Q: A tryptophan on one of the target's loops lies against several binder side chains at once. The target is a ClbS/DfsB family four-helix bundle protein from Actinomycetes, and the design is a 74-residue minibinder.

Target sequence: MARPQTQNELITANNIQFEKLLGILESIPPTCCVTDFPLVFADNGSEAHWQRDKNCKDIIVHLYEWQRLWLEWVDANMAGEKHTFLPSPYTWNNYAGLNEEFKEKHQNTTYREALALLKTTHDDVLARVHTLSNEELFNKKYFSFTGTTSLGSYTVSATSSHYEWAIKKIRTYKNLCNNCKPNPCRYLRDSATSVPSRLNTQLYPSF

Starting binder: MKEFFKEAFKEFLKDNPDYLEALASVLATAKAKKYGLSKEEFEKAFDELLDDLYYFAMAGDEESFINEVLKDIE

Co-folded model of the target and the binder:
Amino acid sequence: MARPQTQNELITANNIQFEKLLGILESIPPTCCVTDFPLVFADNGSEAHWQRDKNCKDIIVHLYEWQRLWLEWVDANMAGEKHTFLPSPYTWNNYAGLNEEFKEKHQNTTYREALALLKTTHDDVLARVHTLSNEELFNKKYFSFTGTTSLGSYTVSATSSHYEWAIKKIRTYKNLCNNCKPNPCRYLRDSATSVPSRLNTQLYPSF
Amino acid sequence: MKEFFKEAFKEFLKDNPDYLEALASVLATAKAKKYGLSKEEFEKAFDELLDDLYYFAMAGDEESFINEVLKDIE
């Protein structure tokens, strides 16, 4: 699919992908969305990004944090302050730790809070885009603070394209949850179920 | 090897580019070699690859993208 190259295309793609993201999240069984995804269950040999994102909340705060960076960067530079997109000490030569930092920041953020945060930044980014012309968004030389690309390209990367990536990941989580049986995760949860009382284990349905 | 390709590669190496610009240049160079790209086609390929690399870098998934591009080139 072609990347957006006008303000209208950017707004349209962003809203379409955000609605798709909300739709797939609403289709996820509650046991997959509100608790950590069982590590035994996710052992498919998939790489570092599955190690980072353990549940849907982790994906949602990841999207929020990149949009928060976009908002701070745009707002500061439009006000005449020099700000880089990546926060110190990160650069595009050593950015790998930033995503883990975002995850760690949100250890106590709930799923509902994460959705509210993302909705806020989604709306705020679109509000900024509505004030910008096609030239401001897609002429690479219009703003010096965007380096070798355009503000519109950074916006697509933080919004519609990022939503597409997240939708693909969430669909994979959904498929794993649909194939999940409670017993594959049992020994990770036995200490929680057996701590209150041994009489509760007699009432616990056997599998 | 096309003369403009050599010139673009030399200019890139003289600059103090970031990692993603270096990757976009290498991938665009490989596309230009395989498909015989004109100067304008090379510049477009570089721009598109760089835009995609920023998006995959944000996700932490740039390695998958690079491998996918390399499969298409050789």

How do the two meet?

A: That residue is target Trp92, where binder helices 2 and 3 converge. Helix 3 also runs along the target's helices. Every structure and binding outcome here comes from computation, with no measurement behind it.

Q: Is predicted binding worse or better with D51L+M58E+D61H?

A: Far worse, with no reliable placement of the binder. In helix 3, the original Asp51 hydrogen-bonds to target Thr149 and Ser153, while Met58 nestles among target Trp66, Phe85 and Tyr154. Binder Asp61, in helix 4, only grazes the target. Losing those bonds and putting charge in an aromatic pocket could both hurt. The starting design remains the incumbent, the best so far.

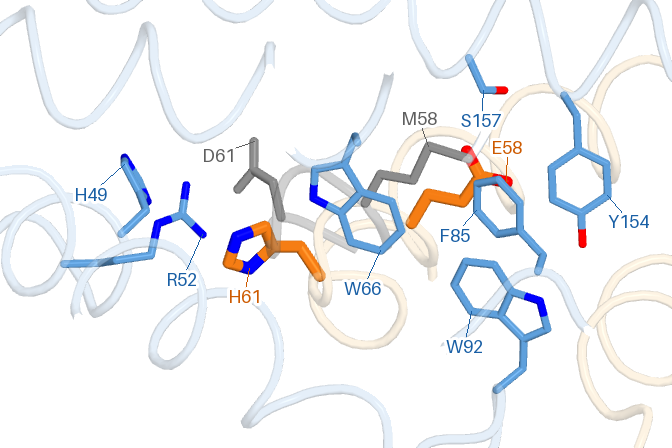
M58E and D61H laid onto the earlier pose near target His49, Trp66 and Phe85, with old side chains gray, new ones orange and target residues blue. Each close-up shows one of several predicted models, with close polar atoms joined by dashes; a bond that most other predictions lack is treated as absent in the text.

Q: Is the D18N variant expected to bind better than the incumbent, worse, or the same?

A: Better, so it becomes the incumbent. This binder loop residue loses its charge and trades packing against target Trp92 for a light touch on Asn93. Elsewhere, binder Asp51 gains a salt bridge to target Arg3. The local contacts alone do not explain the improvement.

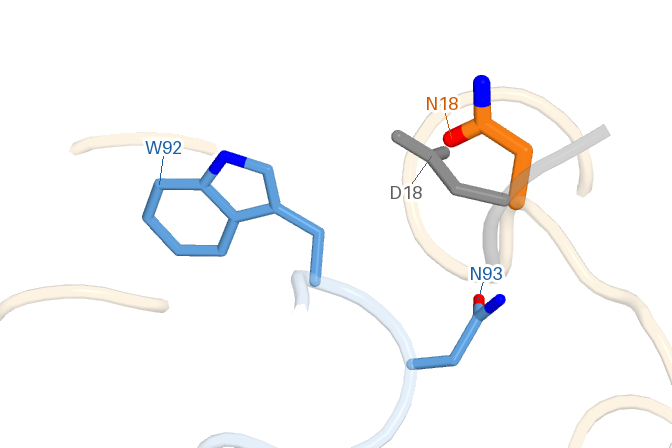
D18N beside target Trp92 and Asn93.

Q: Could E21A+D61E strengthen binding?

A: No, it is predicted to weaken it. Alanine in helix 2 still touches target Thr148 but cannot make the glutamate's hydrogen bond. Binder Glu61, like the incumbent's aspartate, bonds to target His49 and Trp165 and sits near the like-charged Glu47, but it loses the packing against Trp165. Either loss may matter.

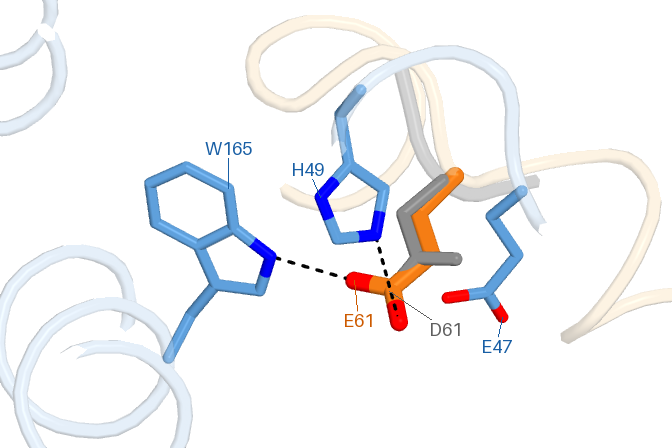
D61E with target Glu47, His49 and Trp165.

Q: Would the binder bind better or worse after Y55D+A59V?

A: Better, by prediction, and both helix 3 edits are kept. Binder Tyr55 lies against target Ser157, Ser161 and Trp165; aspartate instead hydrogen-bonds to both serines and forms a salt bridge with target Arg3, which binder Asp52 lets go. Binder Val59 keeps alanine's contacts with target Arg52 and Trp165. A small acid seems to suit this polar patch, though valine may contribute too.

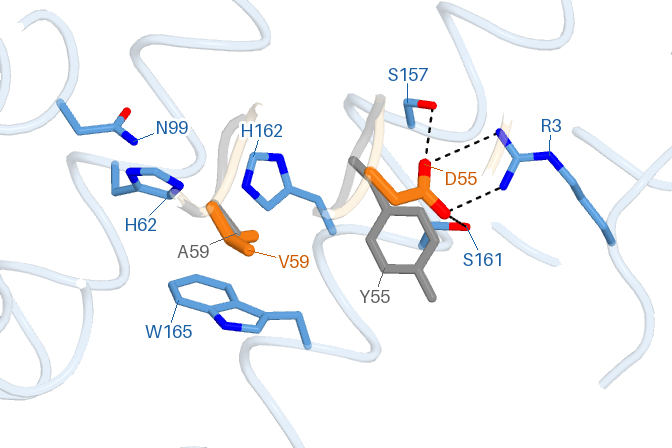
Y55D and A59V among target Arg3, Ser157, Ser161 and Trp165.

Q: I'm deciding whether to order Y19F. How does its predicted binding compare with the incumbent's?

A: About the same, so tyrosine stays. Either ring in helix 2 rests against target Asn93, and the hydrogen bond there involves the backbone, suggesting that the hydroxyl is dispensable.

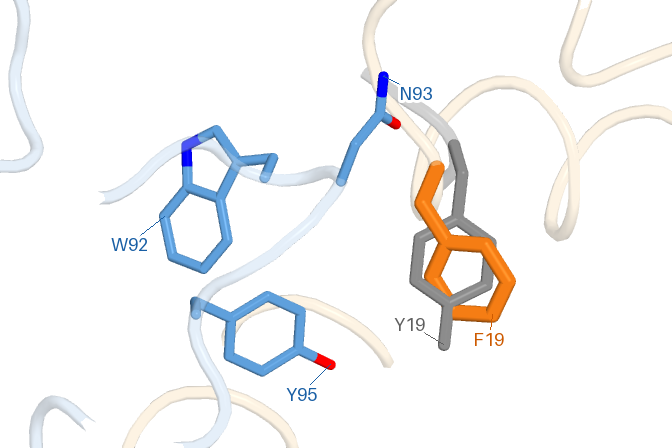
Y19F near target Trp92, Asn93 and Tyr95.

Q: Up, down or flat: where does L23Q+F46Y+E68M send computed binding?

A: Up, and all three carry forward. Binder Phe46 in helix 3 only brushes target Thr148, whereas tyrosine packs against it and adds a hydrogen bond. Binder positions 23 and 68 make no lasting target contact before or after. The new hydroxyl is a plausible cause, but no variant isolates it.

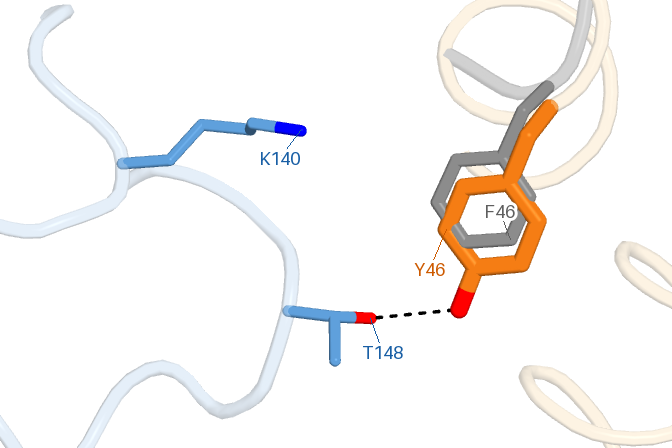
F46Y beside target Lys140 and Thr148.

Q: Is modelled binding worse or better with F12Q+E62A?

A: Neither, and the incumbent stands. Binder position 12, in helix 1, stays off the interface. In helix 4, alanine gives up Glu62's hydrogen bond and most of its packing with target Tyr95, so that interaction appears optional.

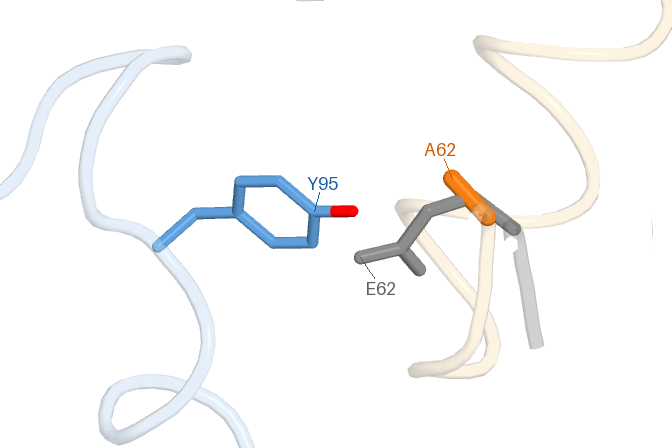
E62A next to target Tyr95.

Q: Is F12Q+K31A predicted to be better than the incumbent, worse, or the same?

A: The same, so neither edit is kept. Binder Gln12 again finds no partner. Ala31 in helix 2 meets the target's terminal Phe207, which the lysine does not, but with no evident benefit.

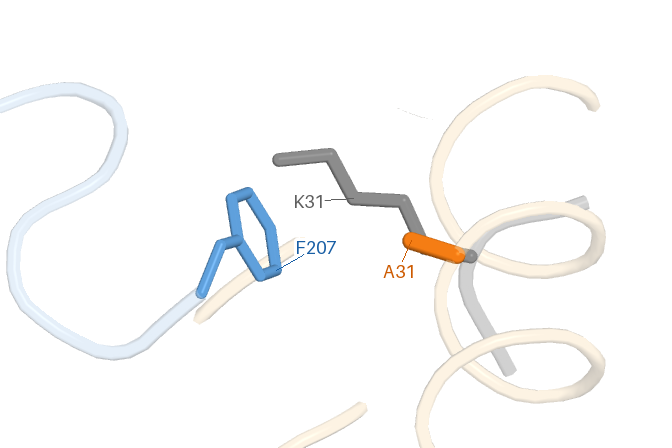
K31A with target Phe207.

Q: Could G60Y+S64N boost binding?

A: No, the prediction is weaker binding. Tyrosine in the binder loop after helix 3 reaches target Glu47 and His49, while binder position 64 remains peripheral. However, the binder shifts, and its Glu62 loses the hydrogen bond to target Tyr95. Perhaps this turn needs glycine's small size or flexibility.

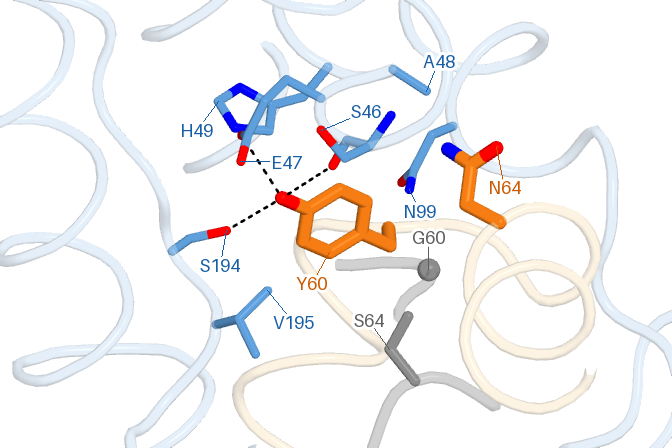
G60Y and S64N near target Glu47, Ala48 and His49.

Q: Would binding be better or worse after F5Y+K10E+F12Q?

A: Neither; it is expected to be similar, and the incumbent stays. All three sit in binder helix 1, where neither the old nor the new side chains consistently reach the target.

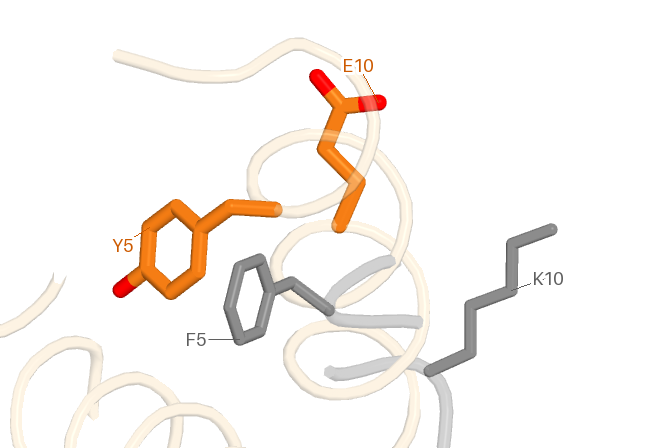
F5Y and K10E, with no target residue near enough to draw.

Q: Suppose I order L20F. Should I expect better or worse binding?

A: Worse; predicted binding drops. Both side chains in helix 2 lean on target Trp92 and Tyr95, but with phenylalanine, binder Pro17 loses its backbone hydrogen bond to target Asn93, and binder Met58 loses touch with target His162. The larger, stiffer ring may fit this loop less well.

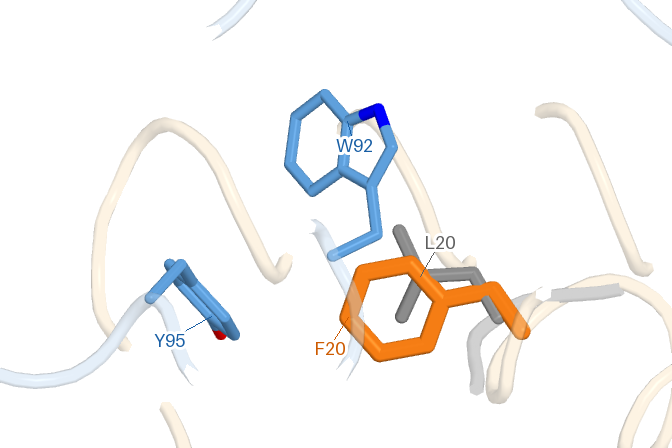
L20F against target Trp92 and Tyr95.

Q: Up, down or flat for predicted binding with L20E+E21Q?

A: Far down. Binder Glu20 keeps leucine's contact with target Trp92 but loses Tyr95. Binder Gln21 still hydrogen-bonds to target Thr148, though no longer to its backbone. Backbone bonds from binder Pro17 and Tyr19 to target Asn93 also vanish. Charge probably suits the aromatic patch poorly, although either edit could be costly.

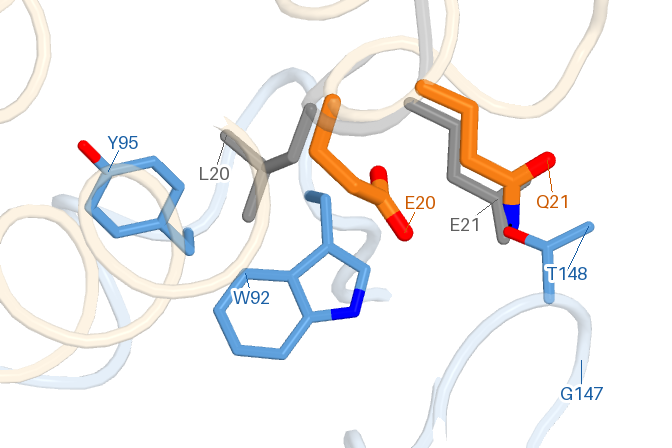
L20E and E21Q with target Trp92, Tyr95, Gly147 and Thr148.

Q: Does S64T make computed binding worse or better?

A: Neither, so serine stays. Both residues in helix 4 merely skim target Glu47, which presumably leaves the extra methyl group little to do.

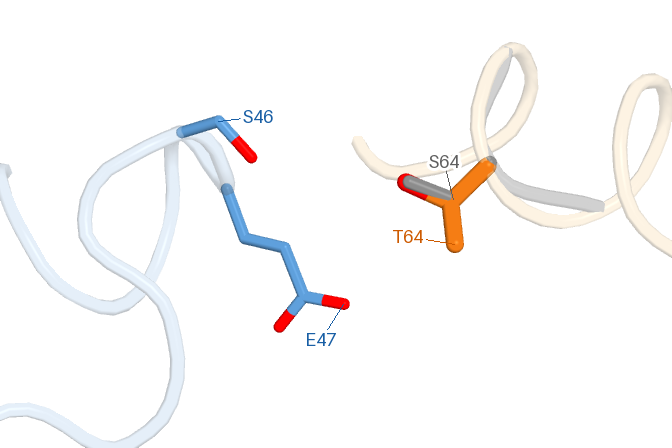
S64T beside target Ser46 and Glu47.

Q: How is Y19E+M58R expected to bind: better, worse, or the same?

A: Worse. Binder Glu19 keeps the backbone bond to target Asn93 but loses the ring's packing. Binder Arg58 still lies against target Trp66 and Phe85, yet lacks methionine's contact with target Tyr154 and its backbone bonds to His62 and Trp66. As with the earlier glutamate, a charged residue may be a poor fit here, though neither edit is tested alone.

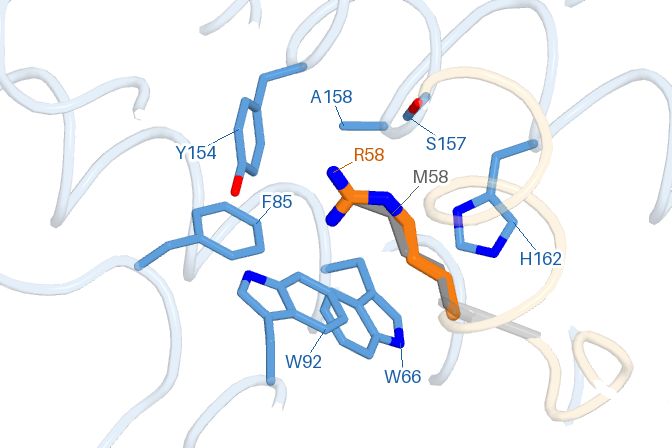
M58R among target Trp66, Phe85, Tyr154 and His162.

Q: Could L20D+E21K+D55V tighten binding?

A: No, it is predicted to be far worse, and no dependable bound arrangement emerges. Judging from the incumbent, the edits put charge against target Trp92 and Tyr95, reverse the charge beside target Thr148, and remove an acid paired with target Arg3. Their separate costs are unknown.

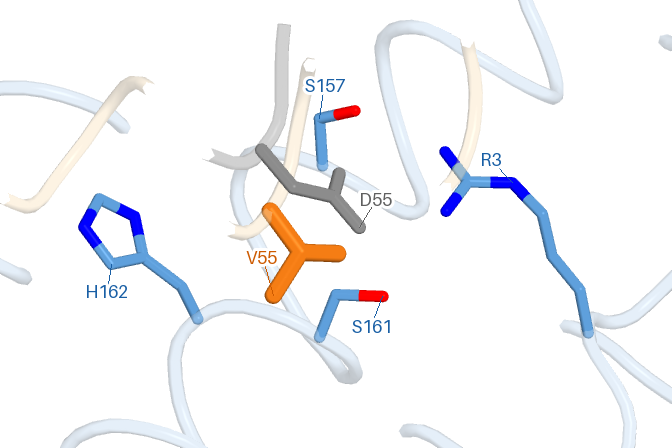
D55V laid onto the earlier pose near target Arg3, Ser157, Ser161 and His162.

Q: Would the binder do better or worse after E62A+N67K?

A: Neither; modelled binding is similar, and these helix 4 edits are not kept. Alanine replaces glutamate's contacts with target Tyr95 with a backbone hydrogen bond, while binder position 67 stays clear of the target. Again the glutamate looks dispensable.

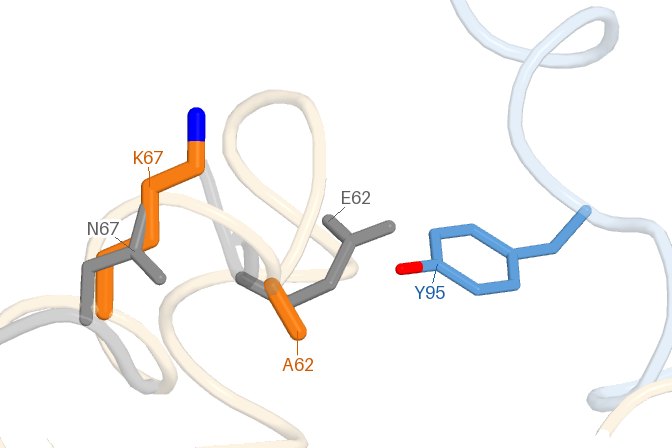
E62A and N67K with target Tyr95.

Q: If I order D55R, does it bind better or worse than the incumbent?

A: Worse; expected binding falls. Arginine still reaches target Ser157 and Ser161, but loses aspartate's hydrogen bond to Ser157 and salt bridge to target Arg3. Binder Met58 also loses its backbone bond to target His62. This single edit suggests that a short acid suits the spot better than a long positive side chain.

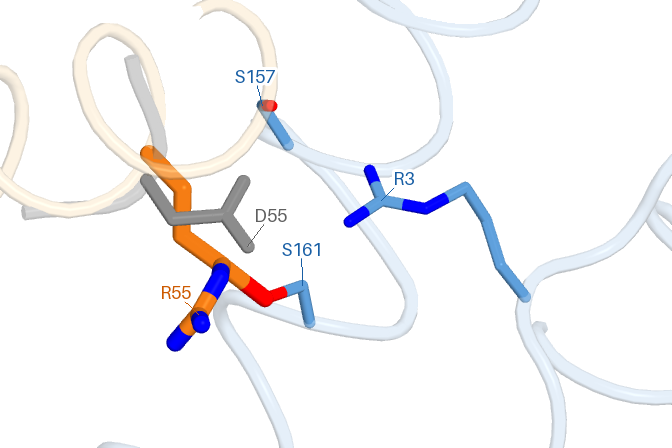
D55R beside target Arg3, Ser157 and Ser161.

Q: Which design comes out best overall?

A: The one carrying D18N+L23Q+F46Y+Y55D+A59V+E68M. It is predicted to bind far better than the start, with a confidently modelled interface.

Its sequence: MKEFFKEAFKEFLKDNPNYLEAQASVLATAKAKKYGLSKEEFEKAYDELLDDLYDFAMVGDEESFINMVLKDIE

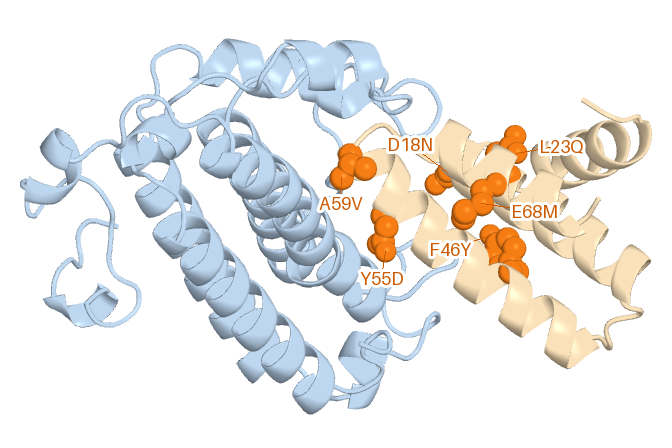
The final complex, with the target pale blue, the binder pale orange and side chains that differ from the start as orange spheres.

Q: What does this target want from a binder?

A: The predictions favor well-fitted nonpolar side chains at its aromatic patches: binder Leu20 against target Trp92 and Tyr95, and binder Met58 among target Trp66, Phe85 and Tyr154. Around them, they favor polar partners: binder Asp55 and Asp51 for target Arg3 and the nearby serines, and binder Glu21 and Tyr46 for target Thr148. Several of these preferences are inferred from combined edits, while asparagine over aspartate at binder position 18 rests on a single one.

On the binder, the predictions argue against phenylalanine or an acid at 20, charge at 58, arginine at 55 and possibly bulk at 60. The edits tried in helix 1, and alanine at 62, appear to make little difference.